Researcher: The target is a bacterial transcriptional regulator of the PadR family. Its sequence is: MPKGDFLGEFELFVLLALVHLGEDAYGVTIRQEIERRTDRAVAIGAVYATLARLQDKGLVRHAISEPQPIQGGRARKCFTLTPAGDRALAHTTGMLARMMHGWRPRTQPR

The starting design is a 69-residue minibinder: ESEDELFERMESAILTKDKEGMVDVFAKLFGISKSLARRIVEKLLKKGKIDLGIIAKALNSDPETLLDV

The predicted pose of the binder on its target:
Amino acid sequence: MPKGDFLGEFELFVLLALVHLGEDAYGVTIRQEIERRTDRAVAIGAVYATLARLQDKGLVRHAISEPQPIQGGRARKCFTLTPAGDRALAHTTGMLARMMHGWRPRTQPR
Amino acid sequence: ESEDELFERMESAILTKDKEGMVDVFAKLFGISKSLARRIVEKLLKKGKIDLGIIAKALNSDPETLLDV
């Protein structure tokens, strides 16, 4: 279905972070979630630039949240997947799973 | 001051319409003079286009390109 707009690796990571975070998904928490899961340094600017691209594609949407203690008492843009985002994620992960079928790493990637 | 903290300060400055706060944070994020940062921030405010997505996209490029909008 995608026509030159396949999800890049980092876009995939951002969308998956939104799935894991639920209502707590904003730039800092998304950055931290990706780092926690992948052990790769992630720049917060890359996260916000990627969120902007995903929003332009209609794959995520945002709302300004009410200030809450967990967010440092500030209103923030929080992000969620749209139905199109859910479909793009399912499509990309499905293709990845089919390509990975039968492959075992020679080193444990833990 | 971490980039996380700078982005949070920028968002707060945008929401409270704190132009000088925006200029200070922009200068730090891009490693540019406050005078250049002011020109860019003022241009973005005039066009009604200042948000974290625009700022984040500019971090991977030359921030002076924002003067061409």

Where does it sit on the target?

Modeller: Every structure and outcome here is computed, so treat each as a plausible prediction that no measurement has confirmed. The site includes the target's helical residues Val28, Arg31, Ile44, Gly45, Tyr48 and Ala49, and a basic loop and strand from Arg74 to Lys77. The binder meets it with Asp4, Phe7, Glu8, Glu11 and Leu15 in helix 1, and Leu52, Ala56 and Lys57 in helix 4.

Researcher: Is the E8D mutant going to bind the target worse?

Modeller: No, it is predicted to bind about equally. The binder's Glu8 rests against the target's Val28 and forms salt bridges with Arg74 and Arg76. Aspartate keeps the charge with less reach, but the mutant cannot be placed reliably, so the fate of those bridges is unknown. The starting design stays.

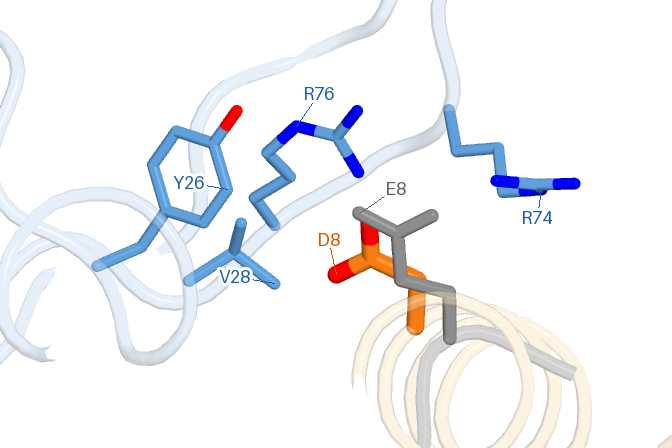
E8D near the target's Tyr26, Val28, Arg74 and Arg76, with the old side chain gray, the new one orange and target residues blue. Here and below, any dashes link polar atoms that lie close in one sampled model; the text counts only contacts that most of the models share.

Researcher: How's binding affected by F7Y?

Modeller: It isn't, really, in the predictions. Either ring lies against the target's Ile44, Gly45 and Tyr48, and the added hydroxyl finds no hydrogen bond there. The binder's Ser12 and Leu15 pick up contacts with the target's Arg74 and Arg76, respectively, without evident benefit. Phe7 stays.

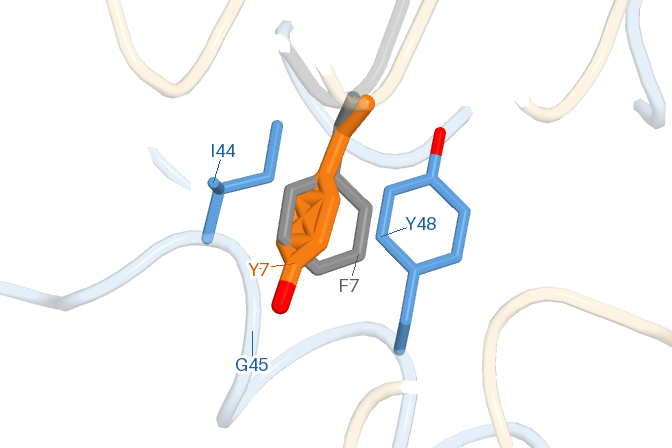
F7Y with the target's Ile44, Gly45 and Tyr48.

Researcher: Which better describes L15I: a stronger binder than the starting design, or a weaker one?

Modeller: A stronger one, as modelled. Leu15 touches only the target's Ala75, while isoleucine also reaches Ile64 and Arg76. Branching nearer the backbone may fit this surface more snugly. Along the same helix, Glu11 gains packing and a hydrogen bond with the target's Tyr48, and Ser12 meets its Arg74. This becomes the best design so far.

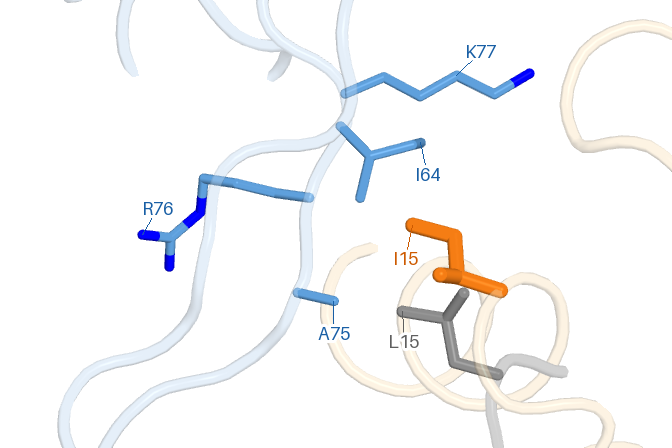
L15I with the target's Ile64, Ala75, Arg76 and Lys77.

Researcher: Should I expect T65S to boost binding?

Modeller: No, expect no change. Position 65, in the binder's helix 5, makes no lasting target contact with either residue. Serine keeps the hydroxyl and drops a methyl group that seems dispensable. Thr65 stays.

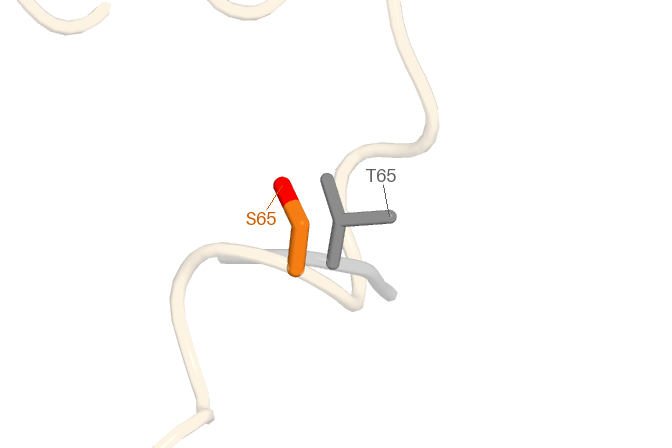
T65S, with no target residue close enough to draw.

Researcher: Is V23I deleterious to binding?

Modeller: No, it is predicted to be neutral. Neither valine nor the slightly larger isoleucine engages the target from this spot in helix 2. The binder's Ala56 regains a contact with the target's Tyr48 that was lost with L15I, but the substitution is not carried forward.

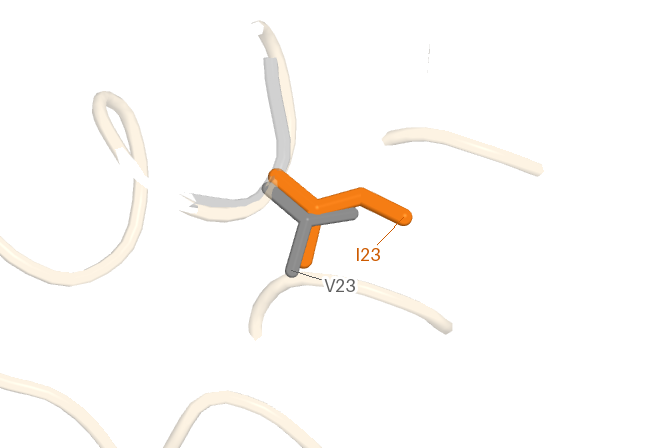
V23I in the binder's helix 2.

Researcher: Is the S12D mutant going to bind worse?

Modeller: No, about equally, by the computation. Aspartate keeps serine's contact from helix 1 to the target's Arg74 and adds a salt bridge to Arg76. The binder's Glu8 loses its own bridge to that arginine and hydrogen-bonds to the target's Tyr26, while the binder's Glu11 leaves the target's Tyr48 and pairs with Arg76. The gains and losses may cancel. Ser12 stays.

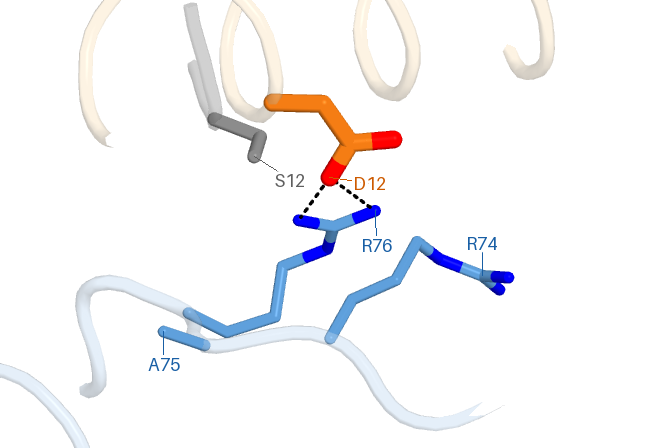
S12D with the target's Arg74, Ala75 and Arg76.

Researcher: How's binding affected by E3L?

Modeller: No real effect is predicted. Glu3, early in helix 1, only grazes the target's Ile44, and leucine does the same. It probably buries too little surface for its hydrophobicity to pay, so Glu3 remains.

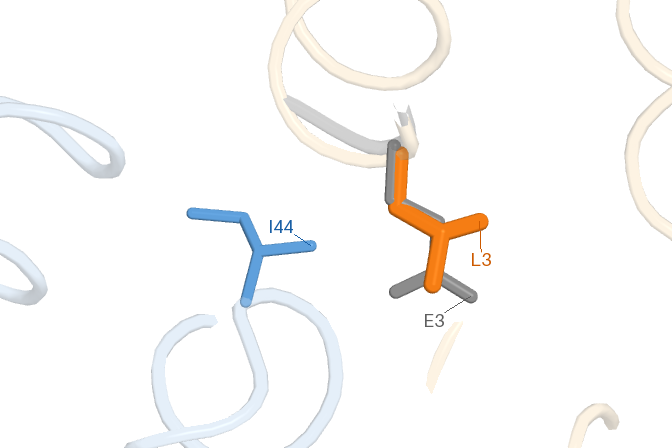
E3L with the target's Ile44.

Researcher: Is the K57I mutant stronger or weaker than the best design so far?

Modeller: Neither; its modelled binding is equivalent. In the starting design, the binder's Lys57 contacts the target's Ala49, Ala52 and Asp56, but by now it merely brushes Ala49. Isoleucine sits more fully against that alanine, and the binder's Glu8 gains packing with the target's Arg74, apparently to little effect. Lys57 stays.

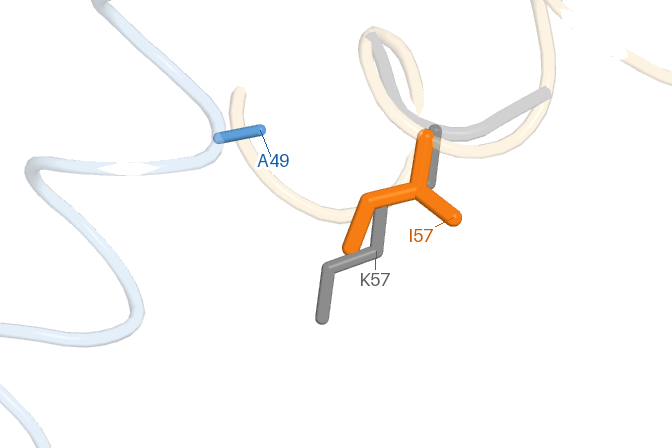
K57I with the target's Ala49.

Researcher: Should I expect L52M to boost binding?

Modeller: Yes, a large boost is predicted. Both residues lean on the target's Tyr48 from helix 4, and with methionine the binder's Ala56 touches that tyrosine too. Methionine is unbranched and flexible, and its sulfur interacts well with aromatic rings, so it may let the helix settle better. That is an inference, since the contacts change little for so large a gain. L52M joins L15I in the best design so far.

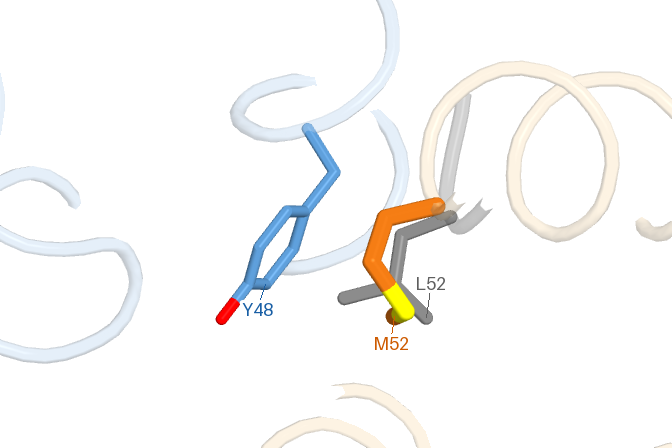
L52M with the target's Tyr48.

Researcher: Is F7I deleterious to binding?

Modeller: Yes, severely so in the predictions. The binder's Phe7 spans the target's Ile44, Gly45 and Tyr48, whereas isoleucine touches Val28 and Ile44. The binder's Asp4, Glu11 and Ala56 also lose packing against the target's Arg31, Tyr48 and Gly45, respectively, and new hydrogen bonds to its Gln32 and Tyr26 do not compensate. Glycine leaves an open patch on a helix, which a broad ring probably covers better than a short, branched chain. Phe7 stays.

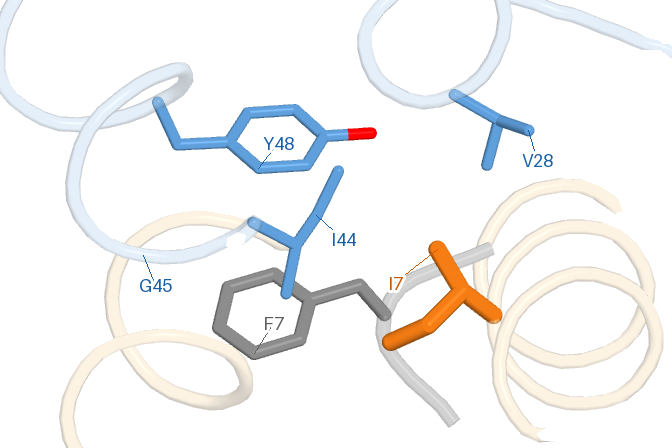
F7I with the target's Val28, Ile44, Gly45 and Tyr48.

Researcher: With Met52 in place, is the V23I mutant going to bind worse?

Modeller: No, it is expected to bind about equally. Neither residue has a stable contact with the target, and this time nothing shifts elsewhere at the interface. Val23 stays.

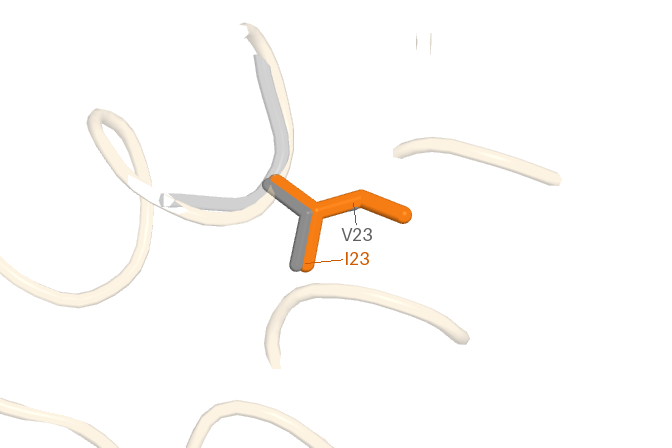
V23I, with no target residue near enough to show.

Researcher: How's binding affected by V25A+F26L+K57E?

Modeller: Very negatively, as computed. The binder's Val25 and Phe26, in helix 2, have no persistent target contact, nor by now does Lys57, and the mutant has no trustworthy placement. Shrinking two hydrophobic residues might undermine the binder's core, but no single substitution can be blamed. The set is dropped.

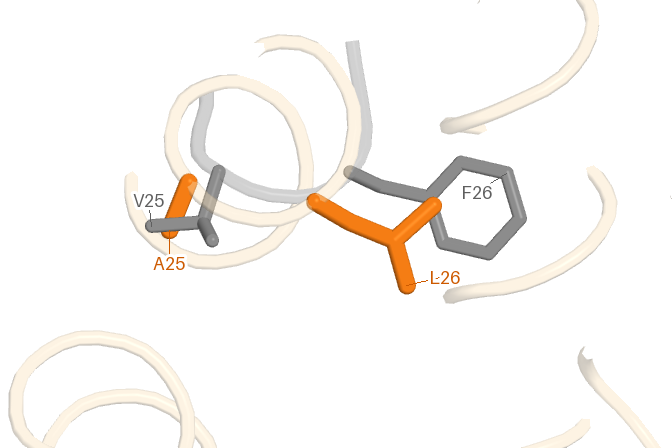
V25A+F26L, with the mutant laid onto the earlier design's pose.

Researcher: Which better describes F30R: stronger than the best design so far, or weaker?

Modeller: Weaker, according to the prediction. Neither residue at this helix 2 position holds on to the target, yet the binder's Ala56 loses the target's Tyr48 and Ala49. Replacing an aromatic ring with a charged chain may disturb the internal packing that positions helix 4. Phe30 stays.

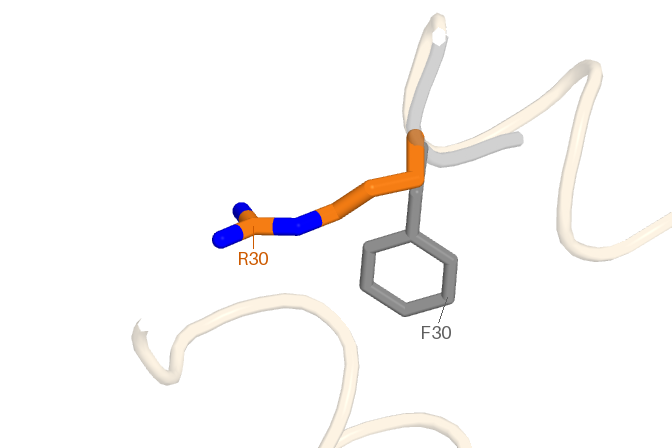
F30R in the binder's helix 2.

Researcher: Should I expect E11D to boost binding?

Modeller: No, expect a decline. The binder's Glu11 lies against the target's Tyr48, Arg76 and Lys77, hydrogen-bonding to Tyr48 and to the Lys77 backbone. Aspartate keeps the backbone bond and the Arg76 contact but loses the rest. With the charge unchanged, the shorter reach is the likely cause, and new contacts from the binder's Glu8 to the target's Tyr26 do not make up for it. Glu11 stays.

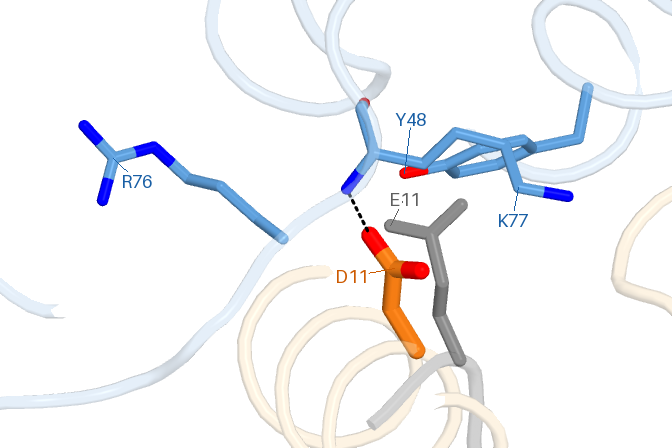
E11D with the target's Tyr48, Arg76 and Lys77.

Researcher: Is D68N deleterious to binding?

Modeller: No, it is modelled as neutral. It removes a negative charge in helix 5, near the binder's end, where neither residue keeps in touch with the target. Asp68 is retained.

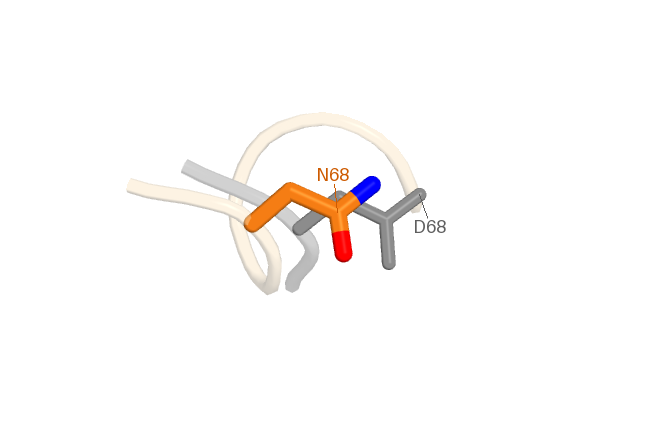
D68N in the binder's helix 5.

Researcher: Is the V23I+K57E+N60G mutant going to bind worse?

Modeller: No, it is predicted to bind better. Where the binder's Lys57 has no steady partner, Glu57 rests on the target's Ala49 and forms a salt bridge with Arg53. The binder's positions 23 and 60 stay off the interface, though glycine at 60 may ease the turn of its loop. The new charge pair is a plausible explanation, and V23I alone is neutral, but K57E is never isolated and also appears in the much poorer V25A+F26L+K57E. The credit goes to the set, and all three are carried forward.

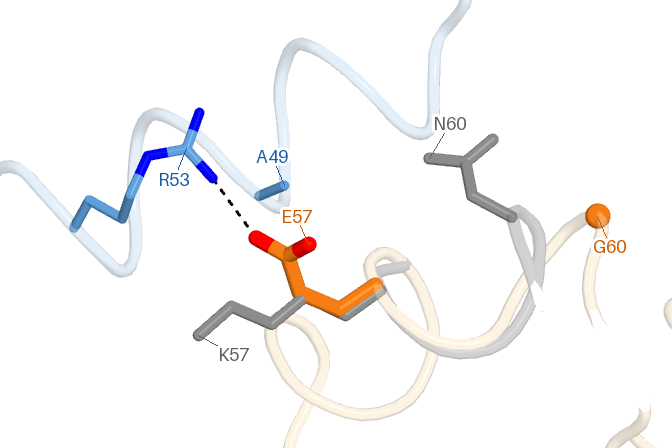
K57E+N60G with the target's Ala49 and Arg53.

Researcher: How's binding affected by F30R on this new background?

Modeller: Negatively again, in the predictions. Position 30 still has no direct hold on the target. The binder's Ala56 once more parts from the target's Tyr48 and Ala49, and its neighbour Glu57 loses the bridge to the target's Arg53. That fits the idea that Phe30 supports helix 4, and the phenylalanine is kept.

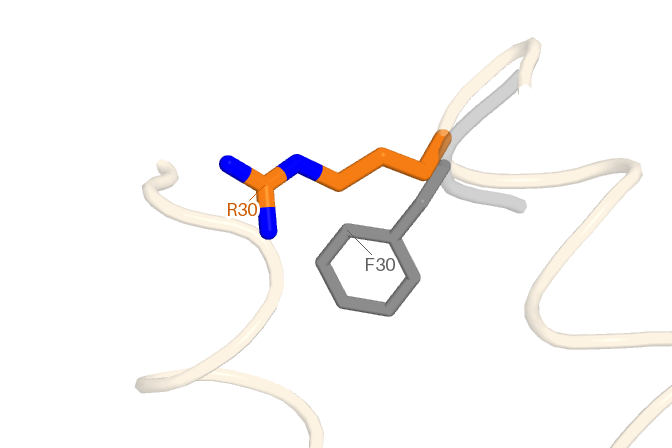
F30R, with no target residue close enough to draw.

Researcher: And is T65S now a stronger binder than the best design so far, or a weaker one?

Modeller: Neither; it is computed to bind equivalently. Threonine and serine again lack any lasting target contact from helix 5, so Thr65 stays.

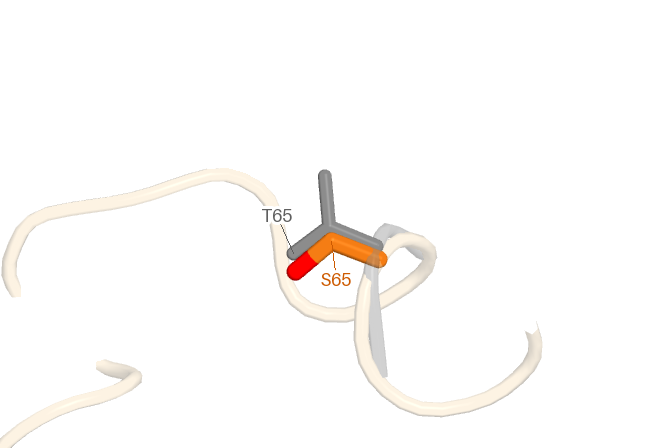
T65S in the binder's helix 5.

Researcher: Which design comes out best overall?

Modeller: The one carrying L15I+V23I+L52M+K57E+N60G. It is predicted to bind far better than the start, and its interface is modelled with confidence. Its sequence is: ESEDELFERMESAIITKDKEGMIDVFAKLFGISKSLARRIVEKLLKKGKIDMGIIAEALGSDPETLLDV

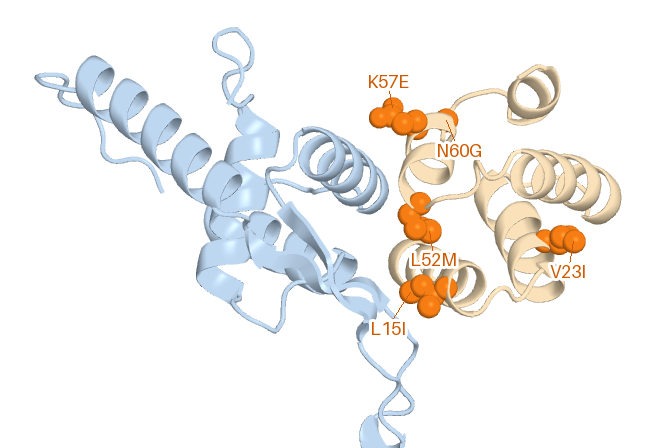
The whole final complex, with the target pale blue, the binder pale orange and side chains that differ from the start as orange spheres.

Researcher: So what does this target want from a binder?

Modeller: The predictions favor surrounding the target's Tyr48 from helices 1 and 4. On the binder, that means an aromatic ring at 7, either phenylalanine or tyrosine, methionine at 52 alongside the small Ala56, and glutamate at 11, long enough to reach both that tyrosine and the target's Lys77 backbone. They also favor isoleucine at 15, against the target's Ile64, Ala75 and Arg76.

Around this centre, acidic binder residues meet target arginines: Asp4 pairs with Arg31, Glu8 with Arg74 and Arg76, and Glu57 with Arg53, though the benefit of Glu57 is seen only in combination. Another acid at 12 brings no predicted gain, nor do hydrophobic residues at 3 or 57, or conservative changes in helix 5.

The predictions argue against trading the ring at 7 for isoleucine, shortening Glu11 or putting arginine at 30, and, less certainly, against shrinking Val25 and Phe26 together. Those helix 2 residues make no steady contact with the target, but may hold in place the residues that do.